# A nanobody at the strand edge of a bacterial deacetylase

The surface covered by this nanobody consisted of an exposed β-strand, the helix beside it and a hydrophobic groove between them. It belonged to a bacterial O-acetyl-ADP-ribose deacetylase. All structures here, and all gains, losses and ties in binding, were computed rather than measured.

Target sequence: MDGAIHRAGGPAILRECREIRRTRHPDGLPAGRAVTTGGGNLKARFVIHTVGPVWRGGSAGEDGVLADAYRSSIREAEAKGLSSLAFPAISTGVYGFPKDRAARIVAGLLKDYFLGGPKLSRIRMVFFSAADAEIFLKEAAPLLTGSP

Starting nanobody: QVQLQESGGGLVQAGGSLRLSCAASGRTFSDYTMGWFRKAPGKEREFVAAIGGISGSTYYADSVKGRFAFSRDNAKNTVYLQMNSLKPEDTAVYYCVADNGYSIELGGGLTFDYWGQGTQVTVSS

Modelled complex:
């Protein structure tokens, strides 16, 4: 994930990430936290970097840490005055978080966010595969209304 | 221009059946996620059913599971919702929806890139 962003965004994103690591998070960004850089050569105005949990079976607080990664990213976007945000599927790849469980957590927190006076008007979930997007839709659709 | 056109709505007695169709034009939708939402008076739009673009897997709301069957005919660029054992609670405007198969968007609820105009289904007692 990070490699594709760095290749597309160029060296400005990498330099900014190194500066944040050196000054604010010398031991690495804690899971559930987020930081913001500029977009570099990407079309997005900003890139928000977050760390999700590594799946350890579900009894190590992974659900809460996953939710915190999404919430921290939303707060970073709001602090920059943004109206939209796109997410990858945090922690459901190599980090092993079960996709259906992650989808229920994320759909629930996004439902609560949009009911509570949101500053962002639009959030997009972007998946590596169509099968993963279908899992999210299956779990999210019973929780959310349709909106044109 | 991509357009979705629903048909097959109407008035039916409880226990009856209807088949909704949604014909797509302006592009091939064989790899798009397609779905149906419904809006009853005084209620929010609710999910009814979806069919995966590549997988062809079907997903249903609990309230319609076992009664409704969603299918796709890629040669006709058309999807169908077979609605059996209809109840008065199924009365609503039914909307065909479509989105690319790789993302889901939210803005107060699930947002799809394409929405049909809707077709009225009325189930009388």
């Amino acid at each position: 994930m990070d490699g594709a962003i760095h290749r597309a965004g160029g060296p400005a994103i990498l330099r900014e990430c190194r500066e944040i690591r050196r000054t604010r998070h010398p031991d690495g960004l804690p899971a559930g936290r987020a930081v913001t850089t500029g977009g570099g050569n990407l079309k997005a105005r900003f890139v928000i970097h977050t760390v999700g949990p590594v799946w350890r079976g579900g009894s190590a607080g992974e659900d809460g840490v996953l939710a915190d990664a999404y919430r921290s990213s939303i707060r970073e976007a709001e602090a920059k005055g943004l109206s939209s945000l796109a997410f990858p599927a945090i922690s459901t790849g190599v980090y092993g978080f079960p996709k259906d469980r992650a989808a229920r957590i994320v759909a629930g927190l996004l439902k609560d966010y949009f009911l509570g006076g949101p500053k962002l008007s639009r959030i997009r979930m972007v998946f590596f595969s169509a099968a993963d997007a279908e899992i999210f839709l299956k779990e999210a659709a019973p929780l959310l209304t349709g909106s044109p | 221009q991509v357009q979705l056109q629903e048909s097959g709505g109407g008035l039916v007695q409880a226990g009856g059946s209807l088949r909704l169709s949604c014909a797509a034009s302006g592009r091939t939708f064989s790899d798009y996620t397609m779905g149906w939402f419904r809006k009853a008076p005084g209620k929010e739009r609710e999910f009814v059913a979806a069919i995966g673009g590549i997988s062809g897997s079907t997903y249903y709301a609990d309230s319609v599971k076992g009664r409704f069957a969603f299918s796709r005919d890629n040669a006709k660029n058309t999807v169908y919702l077979q609605m059996n054992s209809l109840k008065p609670e199924d009365t609503a405007v039914y909307y065909c929806v479509a989105d690319n198969g790789y993302s889901i968007e939210l803005g107060g609820g699930l947002t799809f890139d394409y929405w049909g105009q809707g077709t009225q289904v009325t189930v009388s007692s």

Numbering runs sequentially along each chain and follows no antibody scheme. In the starting model, the binder's CDR3 loop paired with the target strand through backbone hydrogen bonds to Ile123, Met125 and Phe127, while CDR2 met the helix around target Glu134. Each design was built on, and compared with, the best one so far, called the reference.

## The two ends of the helix

The first mutation was Gly53→Ser in CDR2, where the glycine backbone had hydrogen-bonded to target Glu134. For binding, it was predicted to be beneficial, and the design became the reference. The serine only grazed target Ala130 and Glu134, while binder Tyr59 gained packing against target Ala141, and binder Leu110 against target Thr145. A less flexible loop may have seated the nanobody better.

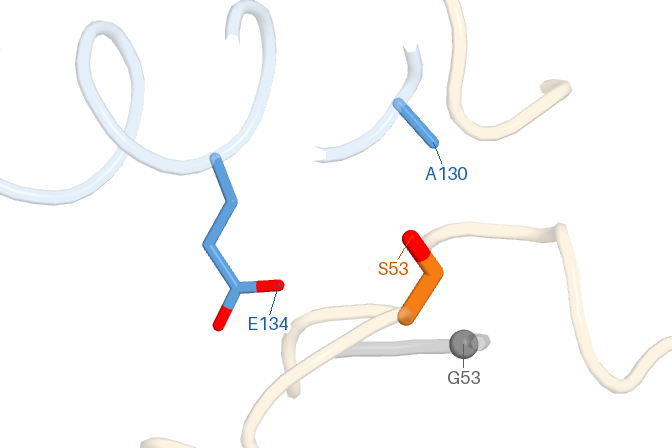
Gly53→Ser, with the old residue in gray, the new one in orange and target Ala130 and Glu134 in blue. In every panel, a dashed line is a polar contact in that particular model; only those that persist from model to model count as bonds in the text.

Leu110→Val shortened a CDR3 side chain that lay against target Leu137 and Thr145. Were the binder to take it on, the expected result would be a large loss of binding. Valine found no stable contact, which suggests that leucine's reach mattered.

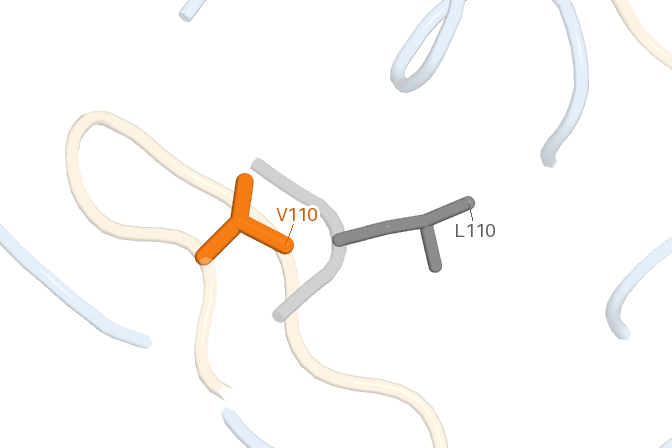
Binder Leu110→Val, with the old binder laid onto the new pose.

Gly52→Tyr placed an aromatic ring where CDR2 had only brushed target Glu134 and Leu137. It left the modelled hold far looser than the reference's. The tyrosine packed against target Ala133, Glu134 and Leu137 and hydrogen-bonded to the helix backbone, but binder Ile54 lost its backbone hydrogen bond to Glu134. The added bulk probably disturbed the loop's fit.

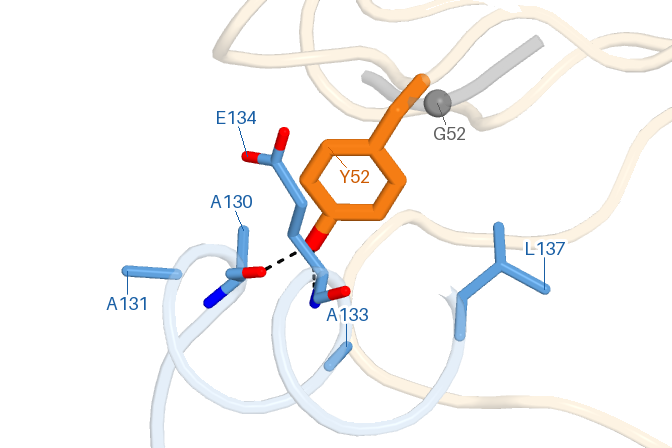
Gly52→Tyr beside target Ala130, Ala133, Glu134 and Leu137.

Tyr59→Arg replaced a CDR2 ring resting on target Leu137, Lys138 and Ala141. With it in the binder, predicted affinity fell sharply. The complex could not be modelled reliably, so there were no new contacts to interpret. Losing a flat packing surface and bringing a positive charge near Lys138 are both plausible costs.

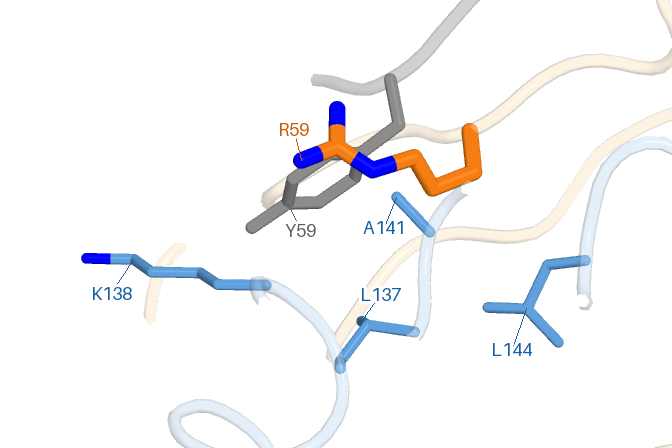
Tyr59→Arg with target Leu137, Lys138, Ala141 and Leu144.

Gly52→Glu put an acid in place of the glycine that skimmed target Glu134 and Leu137. It was computed to be highly detrimental to binding. The glutamate pressed against both residues, setting its negative charge close to that of Glu134. Repulsion probably contributed, though the uncharged tyrosine's failure suggests that space was also short.

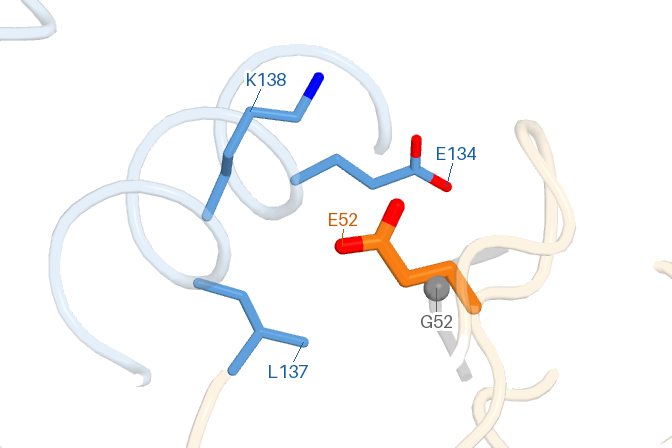
Gly52→Glu near target Glu134, Leu137 and Lys138.

## The strand edge and its surroundings

Glu105→Ser removed a CDR3 acid that formed salt bridges with target Arg122 and Arg124. The predicted result was an improvement in binding, and the mutation joined Ser53 in the reference. Ser105 hydrogen-bonded to Arg124 as binder Ser103 stopped doing so, and binder Asp113 gained a salt bridge to Arg122. The arginines may have been better served from that position, with a small residue on the paired strand.

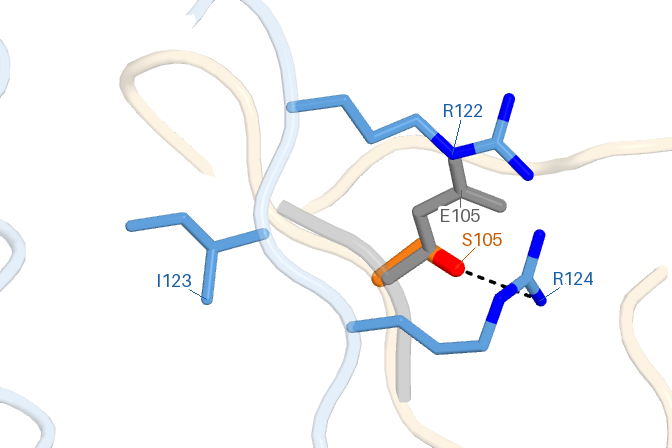
Glu105→Ser opposite target Arg122, Ile123 and Arg124.

Tyr102→Asn changed a residue whose ring touched target Phe128, Ser129 and Ala130 and whose backbone paired with Phe127. It left the computed hold about as it was, and the reference kept tyrosine. Asparagine lost the packing but preserved the backbone hydrogen bond, apparently the more important contribution.

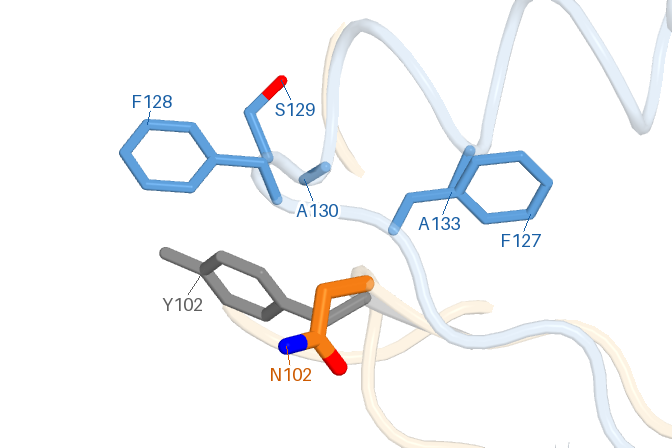
Tyr102→Asn alongside target Phe127, Phe128, Ser129 and Ala130.

Leu110→His introduced a polar ring where the binder's leucine met target Leu137, Leu144 and Thr145. Predicted affinity dropped steeply. Histidine still touched Leu144 and hydrogen-bonded to the backbone of target Leu143, but binder Leu106 slipped from Leu144 to Leu143. Together with the valine result, this suggests a site that needed both leucine's length and its nonpolar character.

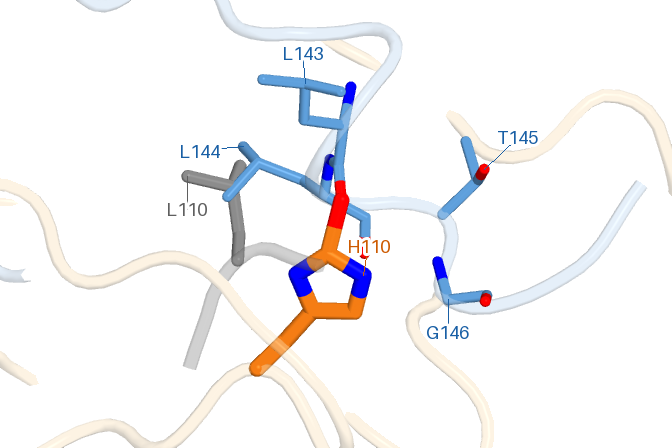
Binder Leu110→His near target Leu143, Leu144 and Thr145, with the old binder laid onto the new pose.

Ser103→Leu enlarged a side chain lying against target Arg124 and Val126. For modelled binding, the change was detrimental. The nanobody shifted, with leucine meeting Arg122 and Arg124 and binder Tyr102 switching its backbone partner from target Phe127 to Met125. Leucine was perhaps too large for the original strand alignment.

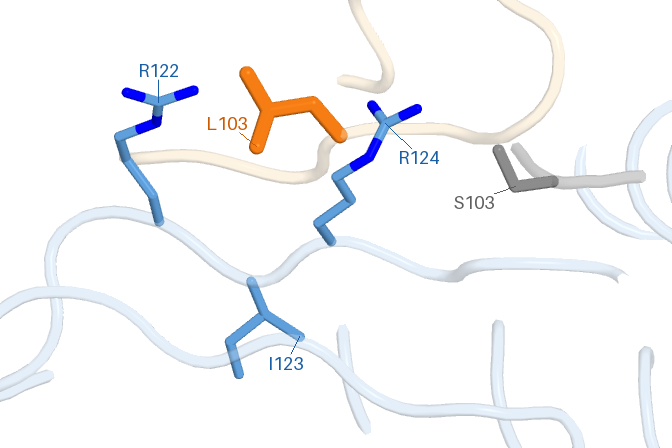
Ser103→Leu by target Arg122, Ile123 and Arg124, with the old binder superimposed on the new pose.

Gly52→Asn/Ser105→Val altered both the glycine near target Glu134 and Leu137 and the serine hydrogen-bonded to target Arg124. Were the binder to adopt the pair, a loss of binding would be expected. Asn52 leaned on Glu134 and Val105 on Arg122 and Arg124, while binder Ser53, Ile54 and Ser55 lost their backbone hydrogen bonds to Glu134. That fits crowding at position 52, although neither mutation was tested alone.

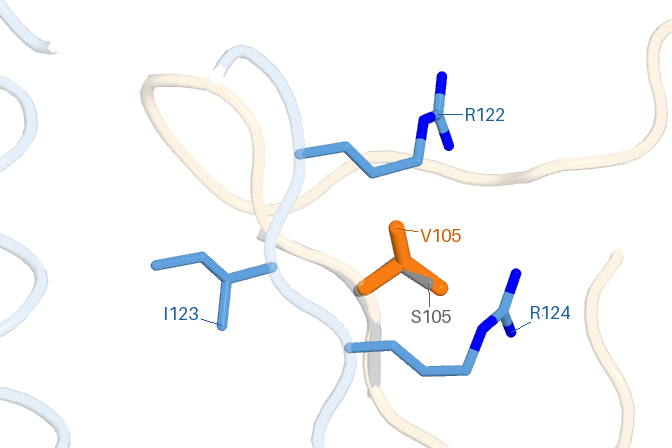
Ser105→Val, one mutation of the pair, with target Arg122, Ile123 and Arg124.

## The hydrophobic groove and its rims

Ser103→Val/Leu106→Ile changed the serine beside target Arg124 and Val126 and the leucine tucked against the target's own Leu110 and Leu144. The pair left the predicted hold tighter, and both were carried forward. Val103 rested on Arg124, while Ile106 kept the leucine's contacts, including a backbone bond to target Ile123, and added target Phe114. Binder Ile104 also gained packing with target Phe127 and Ala133. Both new residues are β-branched and tend to favor strands, a possible explanation, but their contributions could not be separated.

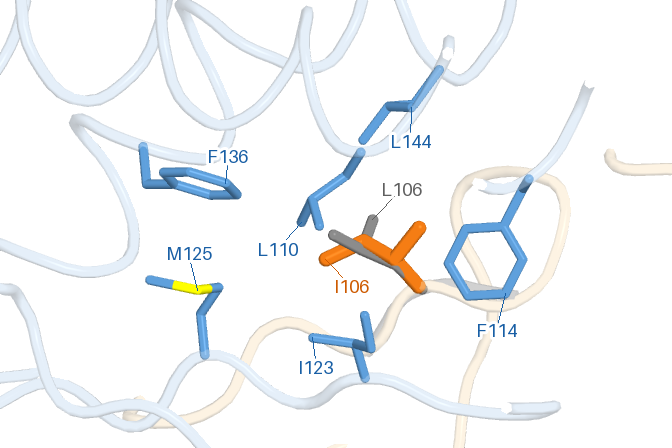
Leu106→Ile, one mutation of the pair, among target Leu110, Phe114, Ile123 and Leu144.

Gly109→Arg added a long, charged side chain where CDR3 had lightly touched target Leu144. With it in place, computed affinity fell. Arginine packed against target Leu144 and Pro148, while binder Ile54 lost its packing on target Glu134. These contacts did not clearly explain the loss, though the loop may have relied on glycine's flexibility.

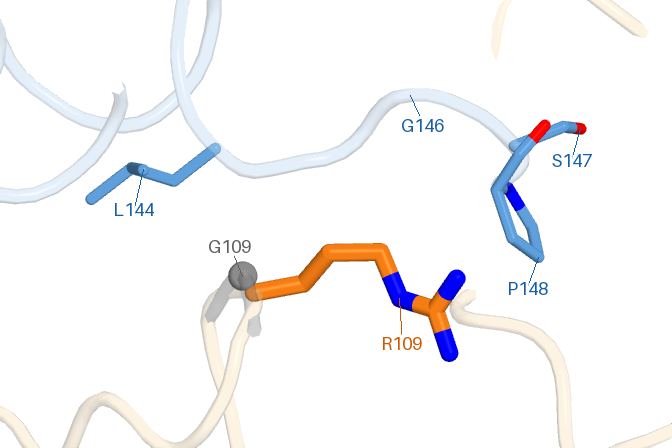
Gly109→Arg beside target Leu144, Gly146, Ser147 and Pro148.

Ser105→Thr added a methyl group to a residue that by now only grazed target Arg122, Ile123 and Arg124. It was predicted to be neutral for binding, so serine stayed. Threonine lay against Arg124, and either small hydroxyl side chain seemed adequate.

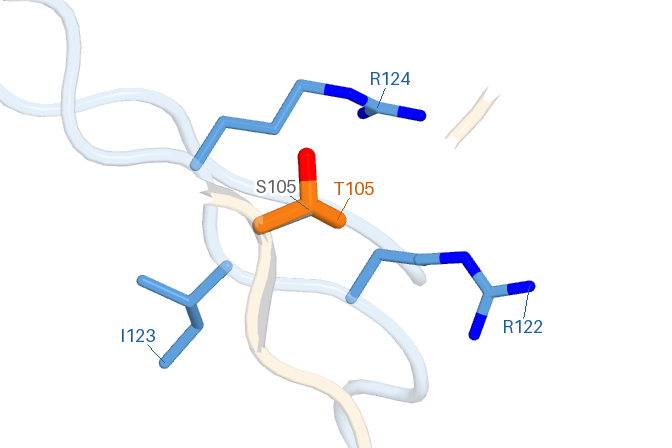
Ser105→Thr facing target Arg122, Ile123 and Arg124.

Ile106→Val trimmed the side chain nestled among target Leu110, Phe114 and Leu144. The expected result was essentially no change in binding, and isoleucine was retained. Valine kept those partners and the backbone bond to target Ile123, so a smaller β-branched residue apparently sufficed.

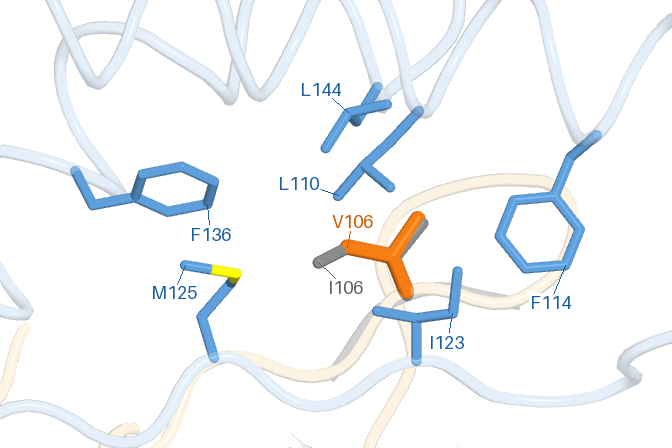
Ile106→Val among target Leu110, Phe114, Ile123 and Leu144.

Val103→Thr/Ser105→Asp changed the valine resting on target Arg124 and the serine skimming target Arg122 through Arg124. The pair left the modelled hold looser. Thr103 touched target Arg124 and Val126, and Asp105 formed salt bridges with both arginines, but binder Ile54, Ile104 and Thr111 each lost some packing. Either mutation could have been responsible, though the result echoed the earlier preference for serine over an acid at 105.

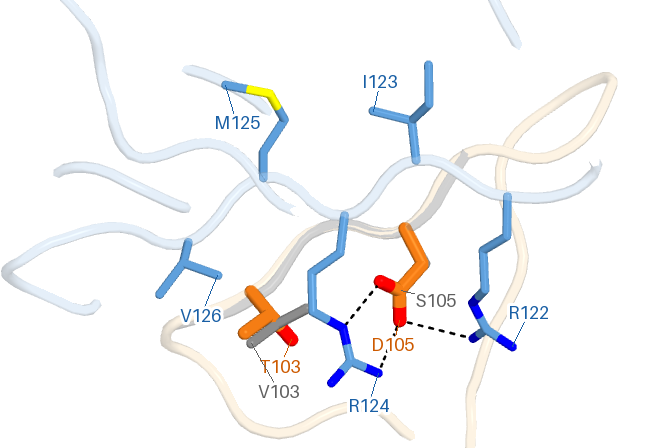
Val103→Thr/Ser105→Asp along the target strand from Arg122 to Val126.

Phe112→Trp/Asp113→Glu enlarged neighboring CDR3 residues, the first brushing target Arg122 and the second bridging to both Arg122 and Arg124. With these in the binder, predicted affinity fell a long way. Trp112 made only glancing contact with target Leu144, Glu113 kept just the Arg124 bridge, and binder Leu110 lost a backbone hydrogen bond to Leu144. The bigger ring, the longer acid or both may have distorted the loop.

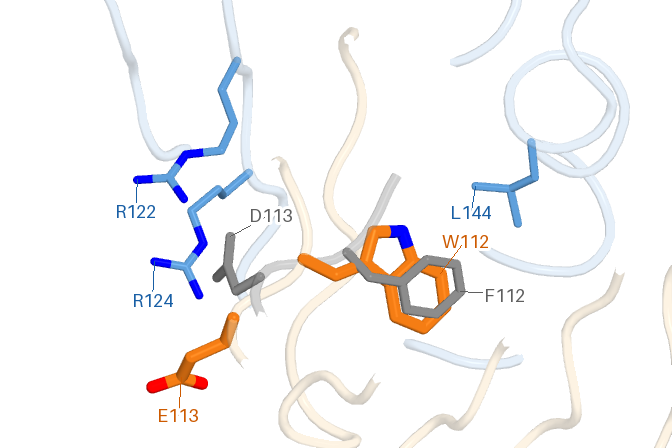
Phe112→Trp/Asp113→Glu with target Arg122, Arg124 and Leu144.

Thr33→Leu changed a CDR1 residue that scarcely reached target Leu137. Its computed effect on binding was neutral, and it was not kept. Leucine's contact was just as faint, and although binder Tyr102 gained packing on target Val126, position 33 appeared peripheral.

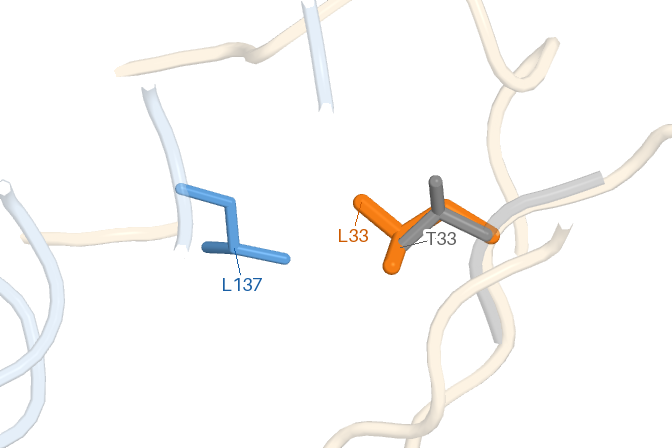
Thr33→Leu near target Leu137.

## The interface as a whole

The best design carried Gly53→Ser/Ser103→Val/Glu105→Ser/Leu106→Ile. Its interface was modelled with confidence, and it was predicted to bind far better than the starting nanobody.

Final nanobody: QVQLQESGGGLVQAGGSLRLSCAASGRTFSDYTMGWFRKAPGKEREFVAAIGSISGSTYYADSVKGRFAFSRDNAKNTVYLQMNSLKPEDTAVYYCVADNGYVISIGGGLTFDYWGQGTQVTVSS

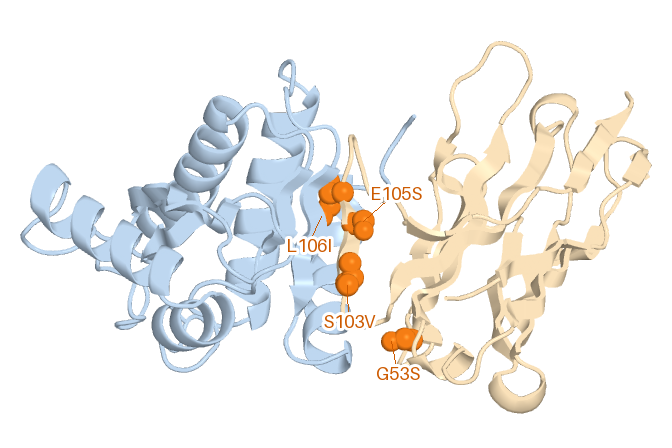
The final complex, with the target in pale blue, the binder in pale orange and the side chains changed from the start as orange spheres.

The predictions favored a CDR3 that extended the target's sheet, with the backbones of binder residues 102, 104 and 106 paired to target Phe127, Met125 and Ile123. The groove took hydrophobic binder side chains: isoleucine at 104, isoleucine or valine at 106, and leucine at 110. Facing the target's arginines, the preferred arrangement was valine at 103, serine or threonine at 105, and Asp113 supplying the negative charge. On the helix, the models favored binder Gly52, Ser53 and Tyr59, with Ile54 and Ser55 hydrogen-bonding to target Glu134.

The same predictions argued against replacing the binder's glycines at 52 and 109 with larger residues, or using arginine at 59, leucine at 103, an acid at 105, or a shorter or polar residue at 110. Enlarging 112 and 113 together was also disfavored. Above all, they gave little reward for new side-chain contacts that came at the expense of the existing backbone hydrogen bonds.